# Mutating an antibody against nucleoid-associated protein COX48_04675

The target is the bacterial nucleoid-associated protein COX48_04675: MKQAQEMQKKMEETQEKLKDIIVDASTGGGMVTVKMNCKMDVIDIDIKEEVIKAEDKEILKDLLISAFNEAKRKAESVAQENIGKITGGMNLPGL

The starting antibody Fv, with heavy chain (HC) and light chain (LC) each numbered sequentially: VH: EVQLQQSGAELVRPGALVKLSCKASGFTSTYNTMHWVKQRPEQGLEWIGRIYLKKGRTIYDPKFQGKASITADTSSNTAYLQLSSLTSEDTAVYYCARLKRINYHFALAYWGQGTSVTVSS VL: DIQMTQSPASLSVSVGETVTITCRASENIYNDLAWYQQKQGKSPQLLVYAADYLADGVPSRFSGSGSGTQYSLKINSLQSEDFGNYYCQHQVFFRPATFGGGTKLEIK

The two are predicted to dock like this:
């Protein structure tokens, strides 16, 4: 009972801290950069002027898709690492 | 699956012009970018240029400005490398290579077999 | 345009040894760097993309690392099939996608 309550409190604290951890992903060699926190909020998008032209619309779409999904992958990895530190030595029922 | 089939070996005289081809077969993603790479005997890889096959841009290494011209025929999925004013320095194997998106990143994952060009007087 | 400086130009090593090849870019390439292996008489083959991801079918003894302008390819416990030439290349869009000068890996 007390150990389960301590685990829940640590988990809640970790979840709050995750919003302050920023990851980024760049694609096209820096043409598009997405910054995301580890709660999956998009913080910023940087797009180089070179890719902002009507004839390059499909290139820009591909770069954006790639940057968002790579940022998401990084954020999920960081979140799982932080949660794993809390659960890593203990298997708790119902968590 | 993408396969890149290059045209056959060329034996040409100095001052001549040669046009090499690279035909892509198979389906692709929304991205279709073909690169050309030169390799002289016992030398490293030199990037020549790239073309975005569908209304894309051509970009050349400055060393190949005026030497190389990259074109494409989207109806046949074929890219071309034209080399002009040939000299012994142009004797090399020429590769085509295609950009692939892998896990939201880009790299030259597909390579043709290479075309040997020999410039002989 | 972006210059790629690769070192060493050649290495003579024995099977079982560990080697590191380095590649420096003249400006930040945002981890958009690939490594290729080329055996004599063959087309180049992709080993590593995005600085540290292994291409499909590449043995785990290969690893890439680096960020910014500094990148490395490490080969642990060399096998006889690993001898050949290695090249780095950046994939910055709308720029010439230049190669490093290459590294010839030879059996001692």
């Amino acid at each position: 009972m007390k150990q389960a309550q301590e685990m829940q409190k640590k988990m809640e604290e970790t979840q709050e801290k995750l919003k302050d951890i920023i990851v980024d992903a760049s694609t096209g060699g820096g043409m598009v950069t997405v910054k995301m926190n580890c709660k999956m909020d998009v913080i910023d998008i940087d797009i180089k002027e070179e890719v902002i032209k009507a004839e390059d619309k499909e290139i820009l779409k591909d770069l954006l898709i790639s940057a968002f999904n790579e940022a998401k992958r990084k954020a999920e990895s960081v979140a799982q690492e932080n949660i794993g530190k809390i659960t890593g030595g203990m298997n708790l029922p119902g968590l | 699956e993408v396969q890149l089939q290059q045209s056959g070996a060329e034996l040409v005289r100095p001052g001549a012009l040669v046009k090499l081809s690279c035909k892509a077969s198979g389906f692709t993603s929304t991205y279709n970018t073909m690169h050309w790479v030169k390799q002289r005997p016992e030398q490293g890889l030199e990037w020549i240029g790239r073309i975005y096959l569908k209304k894309g841009r051509t970009i050349y290494d400055p060393k190949f400005q005026g030497k190389a011209s990259i074109t494409a025929d989207t109806s046949s999925n074929t890219a071309y490398l034209q080399l002009s004013s040939l000299t012994s320095e142009d004797t090399a194997v020429y590769y085509c290579a295609r950009l692939k998106r892998i896990n939201y990143h880009f790299a030259l994952a597909y390579w043709g077999q290479g075309t040997s060009v020999t410039v002989s007087s | 345009d972006i210059q790629m400086t690769q070192s060493p130009a050649s290495l003579s090593v024995s099977v079982g040894e560990t080697v590191t090849i380095t590649c420096r870019a003249s400006e930040n390439i945002y981890n958009d760097l690939a490594w290729y292996q080329q055996k004599q008489g063959k087309s180049p083959q992709l080993l590593v993309y995005a600085a540290d991801y292994l291409a499909d079918g590449v043995p785990s003894r290969f690893s890439g690392s680096g960020s910014g302008t500094q990148y490395s390819l490490k080969i642990n416990s060399l096998q006889s099939e690993d001898f050949g030439n290695y090249y780095c290349q950046h994939q910055v869009f709308f720029r010439p996608a230049t190669f490093g000068g290459g590294t010839k890996l030879e059996i001692k």

All structures and binding outcomes here are computed predictions, not measurements.

## 1. HC Y52F + LC D32K

HC Y52 rests against target I59, while LC D32 touches target G29 and hydrogen bonds to its backbone. Once both are mutated, the binder is predicted to grip far more loosely than the baseline, our starting design.

No reliable pose emerges. Lysine cannot accept a hydrogen bond as aspartate can, which may matter, but so may the missing tyrosine hydroxyl.

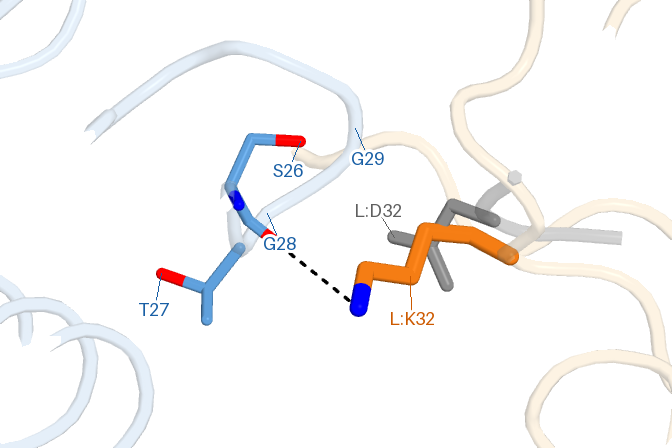
LC D32K near target S26 through G29, with the old side chain gray, the new one orange and target residues blue. Throughout, dashed lines are the polar contacts of just the one model drawn; the description keeps to bonds found in a majority of the models.

## 2. LC D32Y + LC F94H

LC D32 meets the target's glycine loop at G29, and LC F94 nestles among target M31, E50, V51, D56 and I59. What does this pair do? It hurts predicted binding.

The pose is uncertain. Tyrosine might crowd the loop, or histidine might be too polar for the methionine, valine and isoleucine nearby.

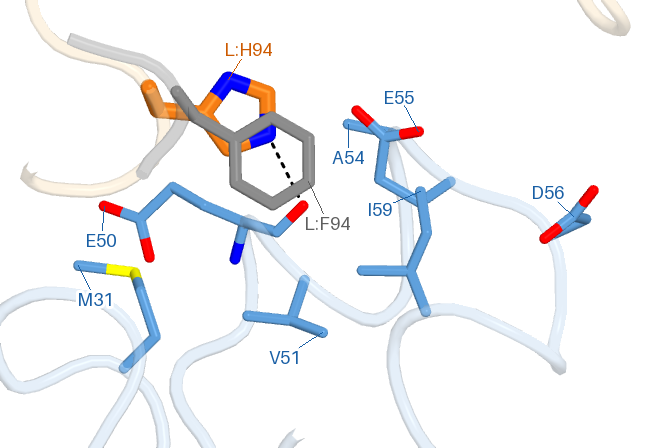
LC F94H with target M31, E50, V51 and I59.

## 3. HC Y104S + LC F94W

HC Y104 lies on a target helix at S66 and N69, and LC F94 covers the patch around target M31. With these mutations, the modelled hold loosens.

Again there is no dependable pose. Serine gives up a broad contact surface, and tryptophan may be too bulky.

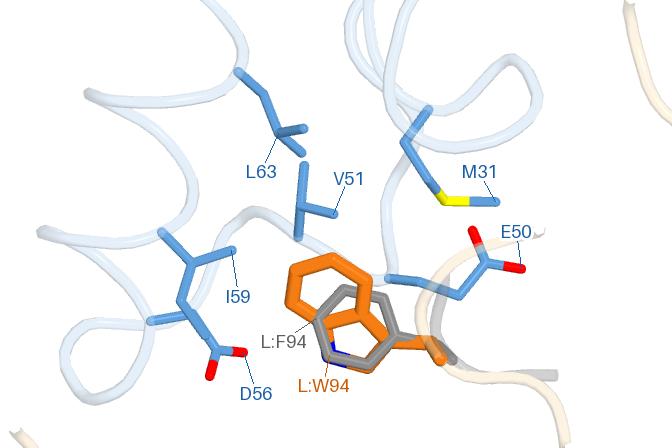
LC F94W with target M31, V51, I59 and L63.

## 4. HC F106W + LC Y53R

HC F106 contacts target L63, and LC Y53 hydrogen bonds to target R73. Under this pair, predicted affinity goes up, and the variant becomes the baseline.

HC W106 spreads across target D62, L63 and S66, plausibly helping by covering more helix. LC R53 forms a salt bridge with target E70 but sits near the like-charged R73, so its net contribution is unclear.

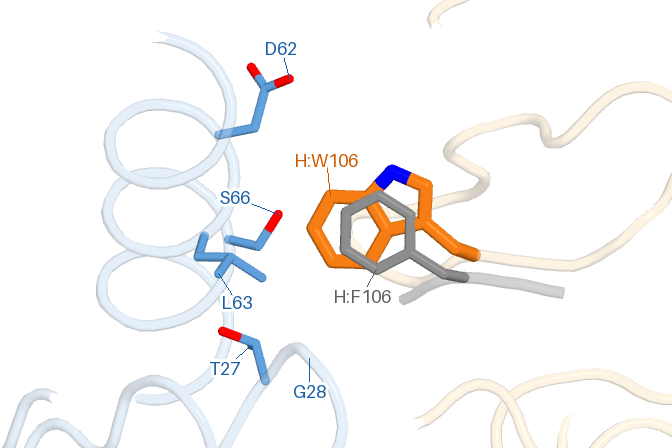
HC F106W beside target D62, L63 and S66.

## 5. HC Y52I + LC Q91Y

HC Y52 leans on target I59, while LC Q91 only grazes target G28 and G29. One would expect this variant to bind more weakly than the baseline, which stays.

Neither new residue keeps a steady contact. LC R95 gains a salt bridge to target E50, but LC F93 loses its backbone hydrogen bond to target G28. Disturbing that loop contact and losing the ring on I59 are both plausible costs.

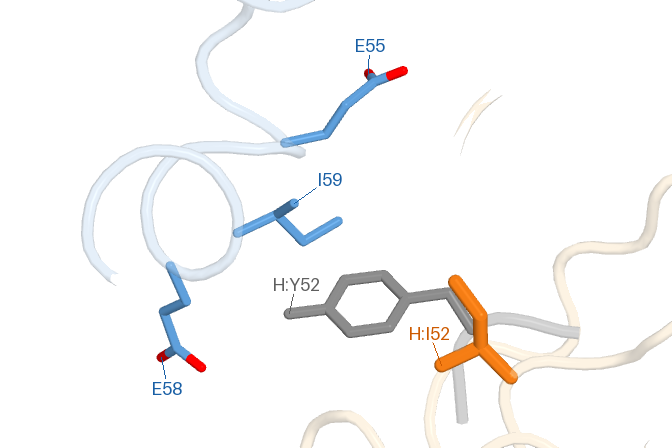
HC Y52I near target E55, E58 and I59.

## 6. HC Y104L + LC F94E

HC Y104 covers target S66 and N69, and LC F94 touches the group including target M31, V51 and I59. Once both change, the modelled grip is looser than the baseline's.

HC L104 keeps its helix contacts and has a backbone hydrogen bond to S66. LC E94 touches only target E50, another acid. Trading nonpolar packing for a like-charged neighbor seems the likelier problem.

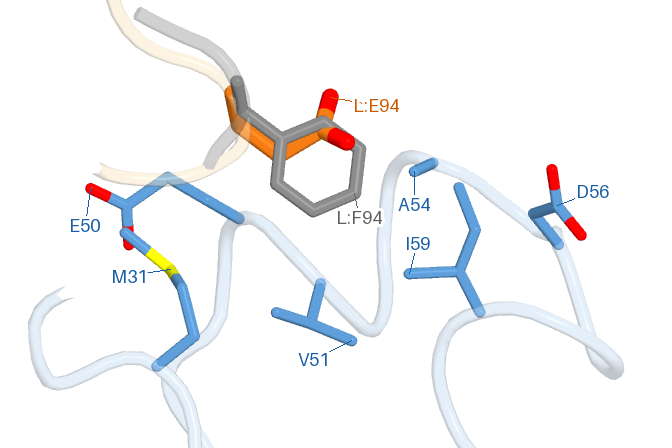
LC F94E with target M31, E50, V51 and I59.

## 7. HC R57G + LC Y30K

HC R57 touches target E55 and forms a salt bridge with D56. LC Y30 lies over target S26, G29 and G30. Together, these mutations hurt predicted binding badly.

The model finds no convincing pose. Glycine removes a charge partner for the acidic loop, and lysine lacks a flat face to lay against the glycines. Either could explain the drop.

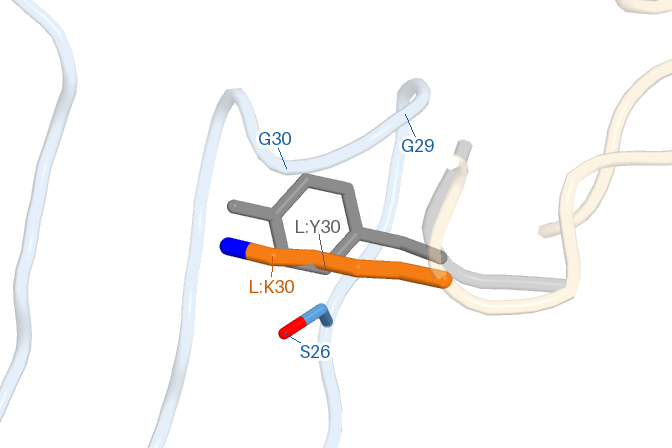
LC Y30K near target S26, G29 and G30, with the variant laid onto the earlier design's pose.

## 8. HC K55S + LC F94M

HC K55 just brushes target E55, while LC F94 occupies the patch around target M31. With this pair, the predicted hold is about unchanged, and the baseline stays.

HC S55 remains peripheral. LC M94 retains target M31, E50, V51 and I59, and LC R95 gains a salt bridge to E50. A flexible, nonpolar side chain can apparently stand in for the ring here.

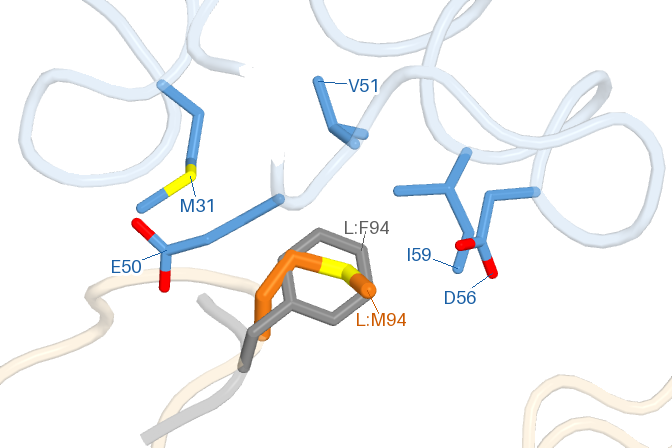
LC F94M among target M31, E50, V51 and I59.

## 9. HC Y52H + HC Y104K

These HC tyrosines touch target I59 and the S66/N69 pair, respectively. Under the double mutation, computed affinity falls sharply.

HC H52 shifts to target E55, and HC K104 to target D62 and I65. The LC R53 salt bridge and LC F93 backbone bond both disappear, suggesting that the tyrosines help set the whole binder's position.

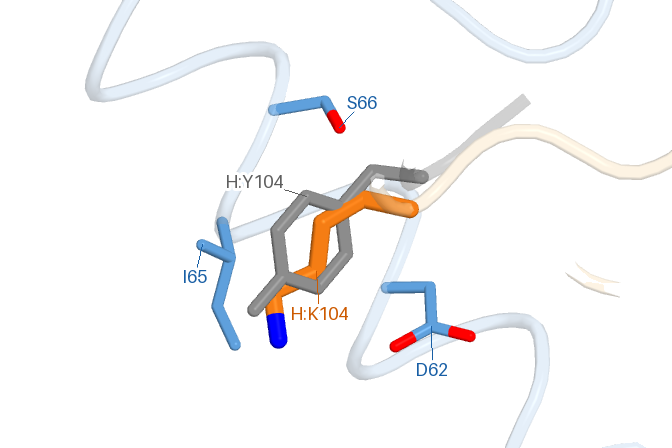
HC Y104K near target D62, I65 and S66, with the old binder laid onto the new pose.

## 10. HC H105N + LC F93V

HC H105 rests on target E70. LC F93 contacts target G28, I59 and L63, and bonds backbone to backbone with G28. One would expect weaker binding from this variant than from the baseline.

HC N105 hardly reaches the helix. LC V93 keeps the backbone bond but loses I59, and LC F94 slips off target M31. The smaller side chains probably leave the interface underfilled.

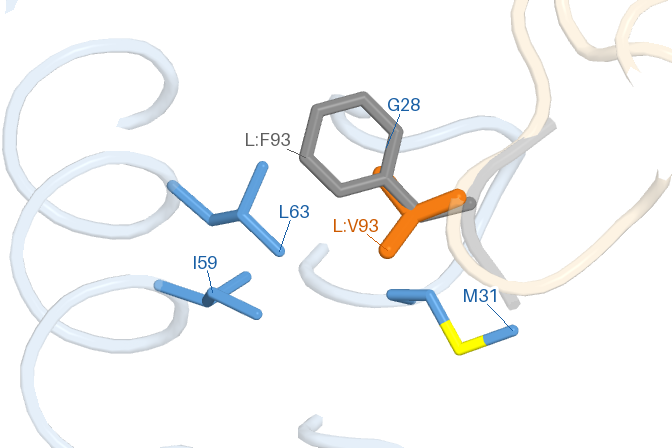
LC F93V with target G28, M31, I59 and L63.

## 11. HC H105Y + LC V92P

HC H105 sits against target E70, and LC V92 against target G29. Once both are replaced, the binder is predicted to grip more tightly, making this the new baseline.

HC Y105 hydrogen bonds to E70. LC P92 only skims the glycine loop, though proline may stiffen its own loop. Elsewhere, HC Y52 and HC K54 engage target D56, while HC R57 loses its salt bridge there and LC D32 loses its bond to G29. With so much rearranged, neither mutation can take sole credit.

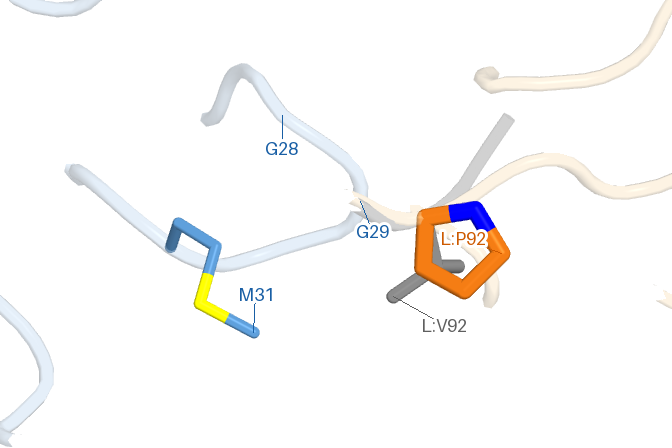
LC V92P beside target G28, G29 and M31.

## 12. HC R57L + LC F93T

HC R57 now touches target A54 and hydrogen bonds to its backbone. LC F93 still spans target G28, I59 and L63. This pair does heavy damage to predicted binding.

HC L57 makes no lasting contact, and LC T93 keeps only I59. The HC K54 salt bridge and HC Y105 hydrogen bond also go. Leucine cannot replace arginine's hydrogen bonding, and threonine is probably too small to bridge loop and helix.

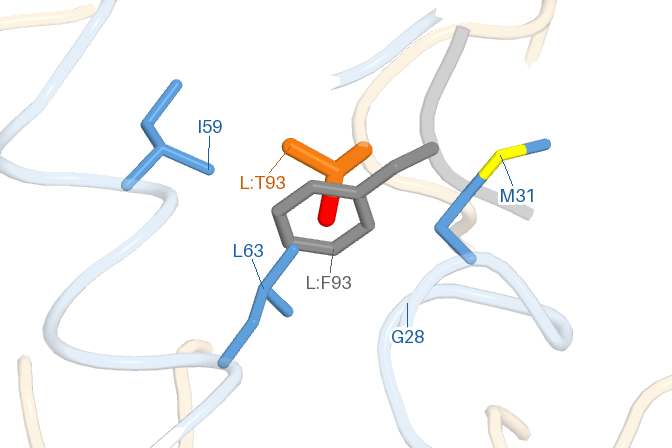
LC F93T with target G28, I59 and L63.

## 13. HC K55Y + LC Y30N

HC K55 hydrogen bonds to the backbone of target E55, and LC Y30 covers target S26, G29 and G30. With these mutations, the modelled hold loosens greatly.

HC Y55 merely rests on E55, and LC N30 retains only S26. HC Y52 and HC K54 also lose their bonds to target D56. Weakening the contacts to both target loops likely accounts for the result.

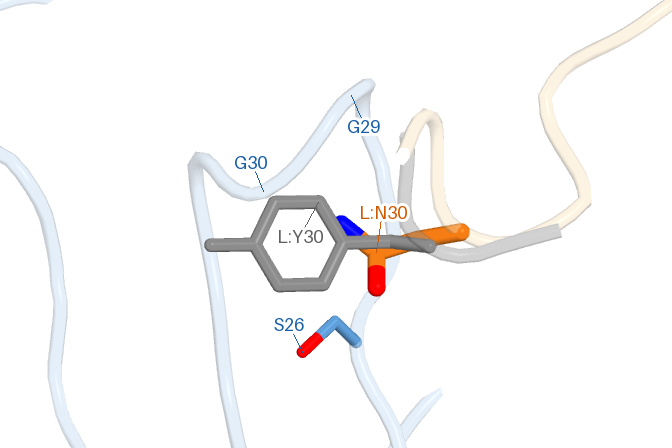
LC Y30N near target S26, G29 and G30.

## 14. HC L108I + LC R53Y

HC L108 has no steady target contact. LC R53 pairs with target E70 while sitting close to R73. Under these mutations, predicted affinity rises, and the variant becomes the baseline.

The restored LC Y53 hydrogen bonds to both E70 and R73. A neutral hydroxyl can donate and accept, so it may suit this mixed-charge spot better than arginine. HC I108 stays off the target, though it could act indirectly.

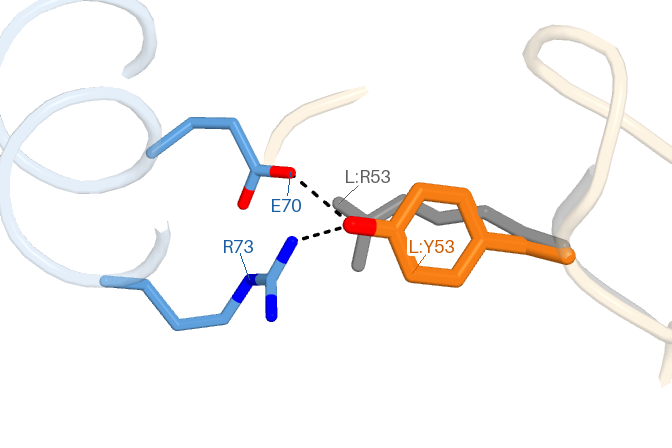
LC R53Y with target E70 and R73, with the old binder laid onto the new pose.

## 15. LC Y53Q + LC F94K

LC Y53 bonds to target E70 and R73, while LC F94 touches target M31, E50, V51, A54 and I59. One would expect this variant to bind far more weakly than the baseline.

LC Q53 loses contact. LC K94 forms salt bridges with target E55 and D56, but approaches target K53 and abandons the nonpolar patch. The new charge pairs apparently cannot repay the losses at these two positions.

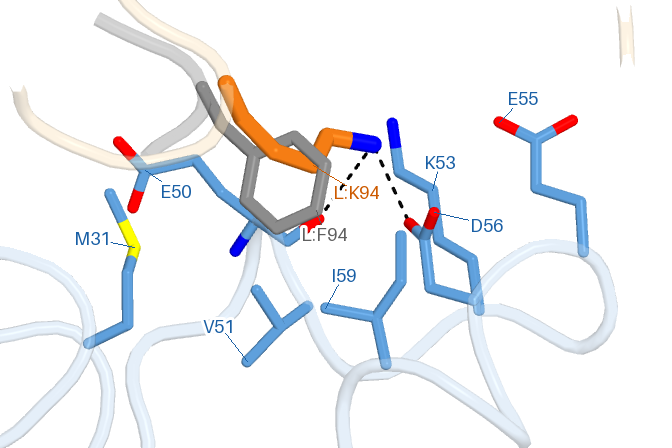
LC F94K with target M31, E50, K53, E55 and D56.

## What this target wants

The best design is variant 14, carrying HC H105Y + HC F106W + HC L108I + LC V92P. It is predicted to bind far better than the start, with moderate confidence in its interface.

Its sequence: VH: EVQLQQSGAELVRPGALVKLSCKASGFTSTYNTMHWVKQRPEQGLEWIGRIYLKKGRTIYDPKFQGKASITADTSSNTAYLQLSSLTSEDTAVYYCARLKRINYYWAIAYWGQGTSVTVSS VL: DIQMTQSPASLSVSVGETVTITCRASENIYNDLAWYQQKQGKSPQLLVYAADYLADGVPSRFSGSGSGTQYSLKINSLQSEDFGNYYCQHQPFFRPATFGGGTKLEIK

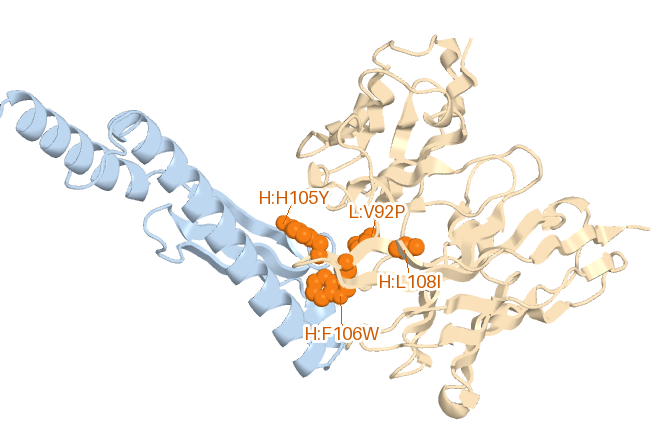
The final complex, with the target pale blue, the binder pale orange and side chains that differ from the start as orange spheres.

Mutations came in pairs, so individual preferences remain inferences. The predictions favor aromatic coverage of the target helix from D62 to R73: HC W106 over L63, HC Y104 along S66 and N69, and HC Y105 and LC Y53 offering hydroxyls to E70.

Around the target's glycine loop, they favor rings at LC Y30 and LC F93, an intact backbone bond to G28, and keeping LC D32. LC position 94 wants a nonpolar side chain against target M31, V51 and I59, with phenylalanine or methionine both fitting. Near target D56, they favor keeping HC Y52, HC K54 and HC R57.

The predictions argue against shrinking the contact rings, putting a charge at LC position 94, or trading packing for salt bridges simply because acidic residues are nearby.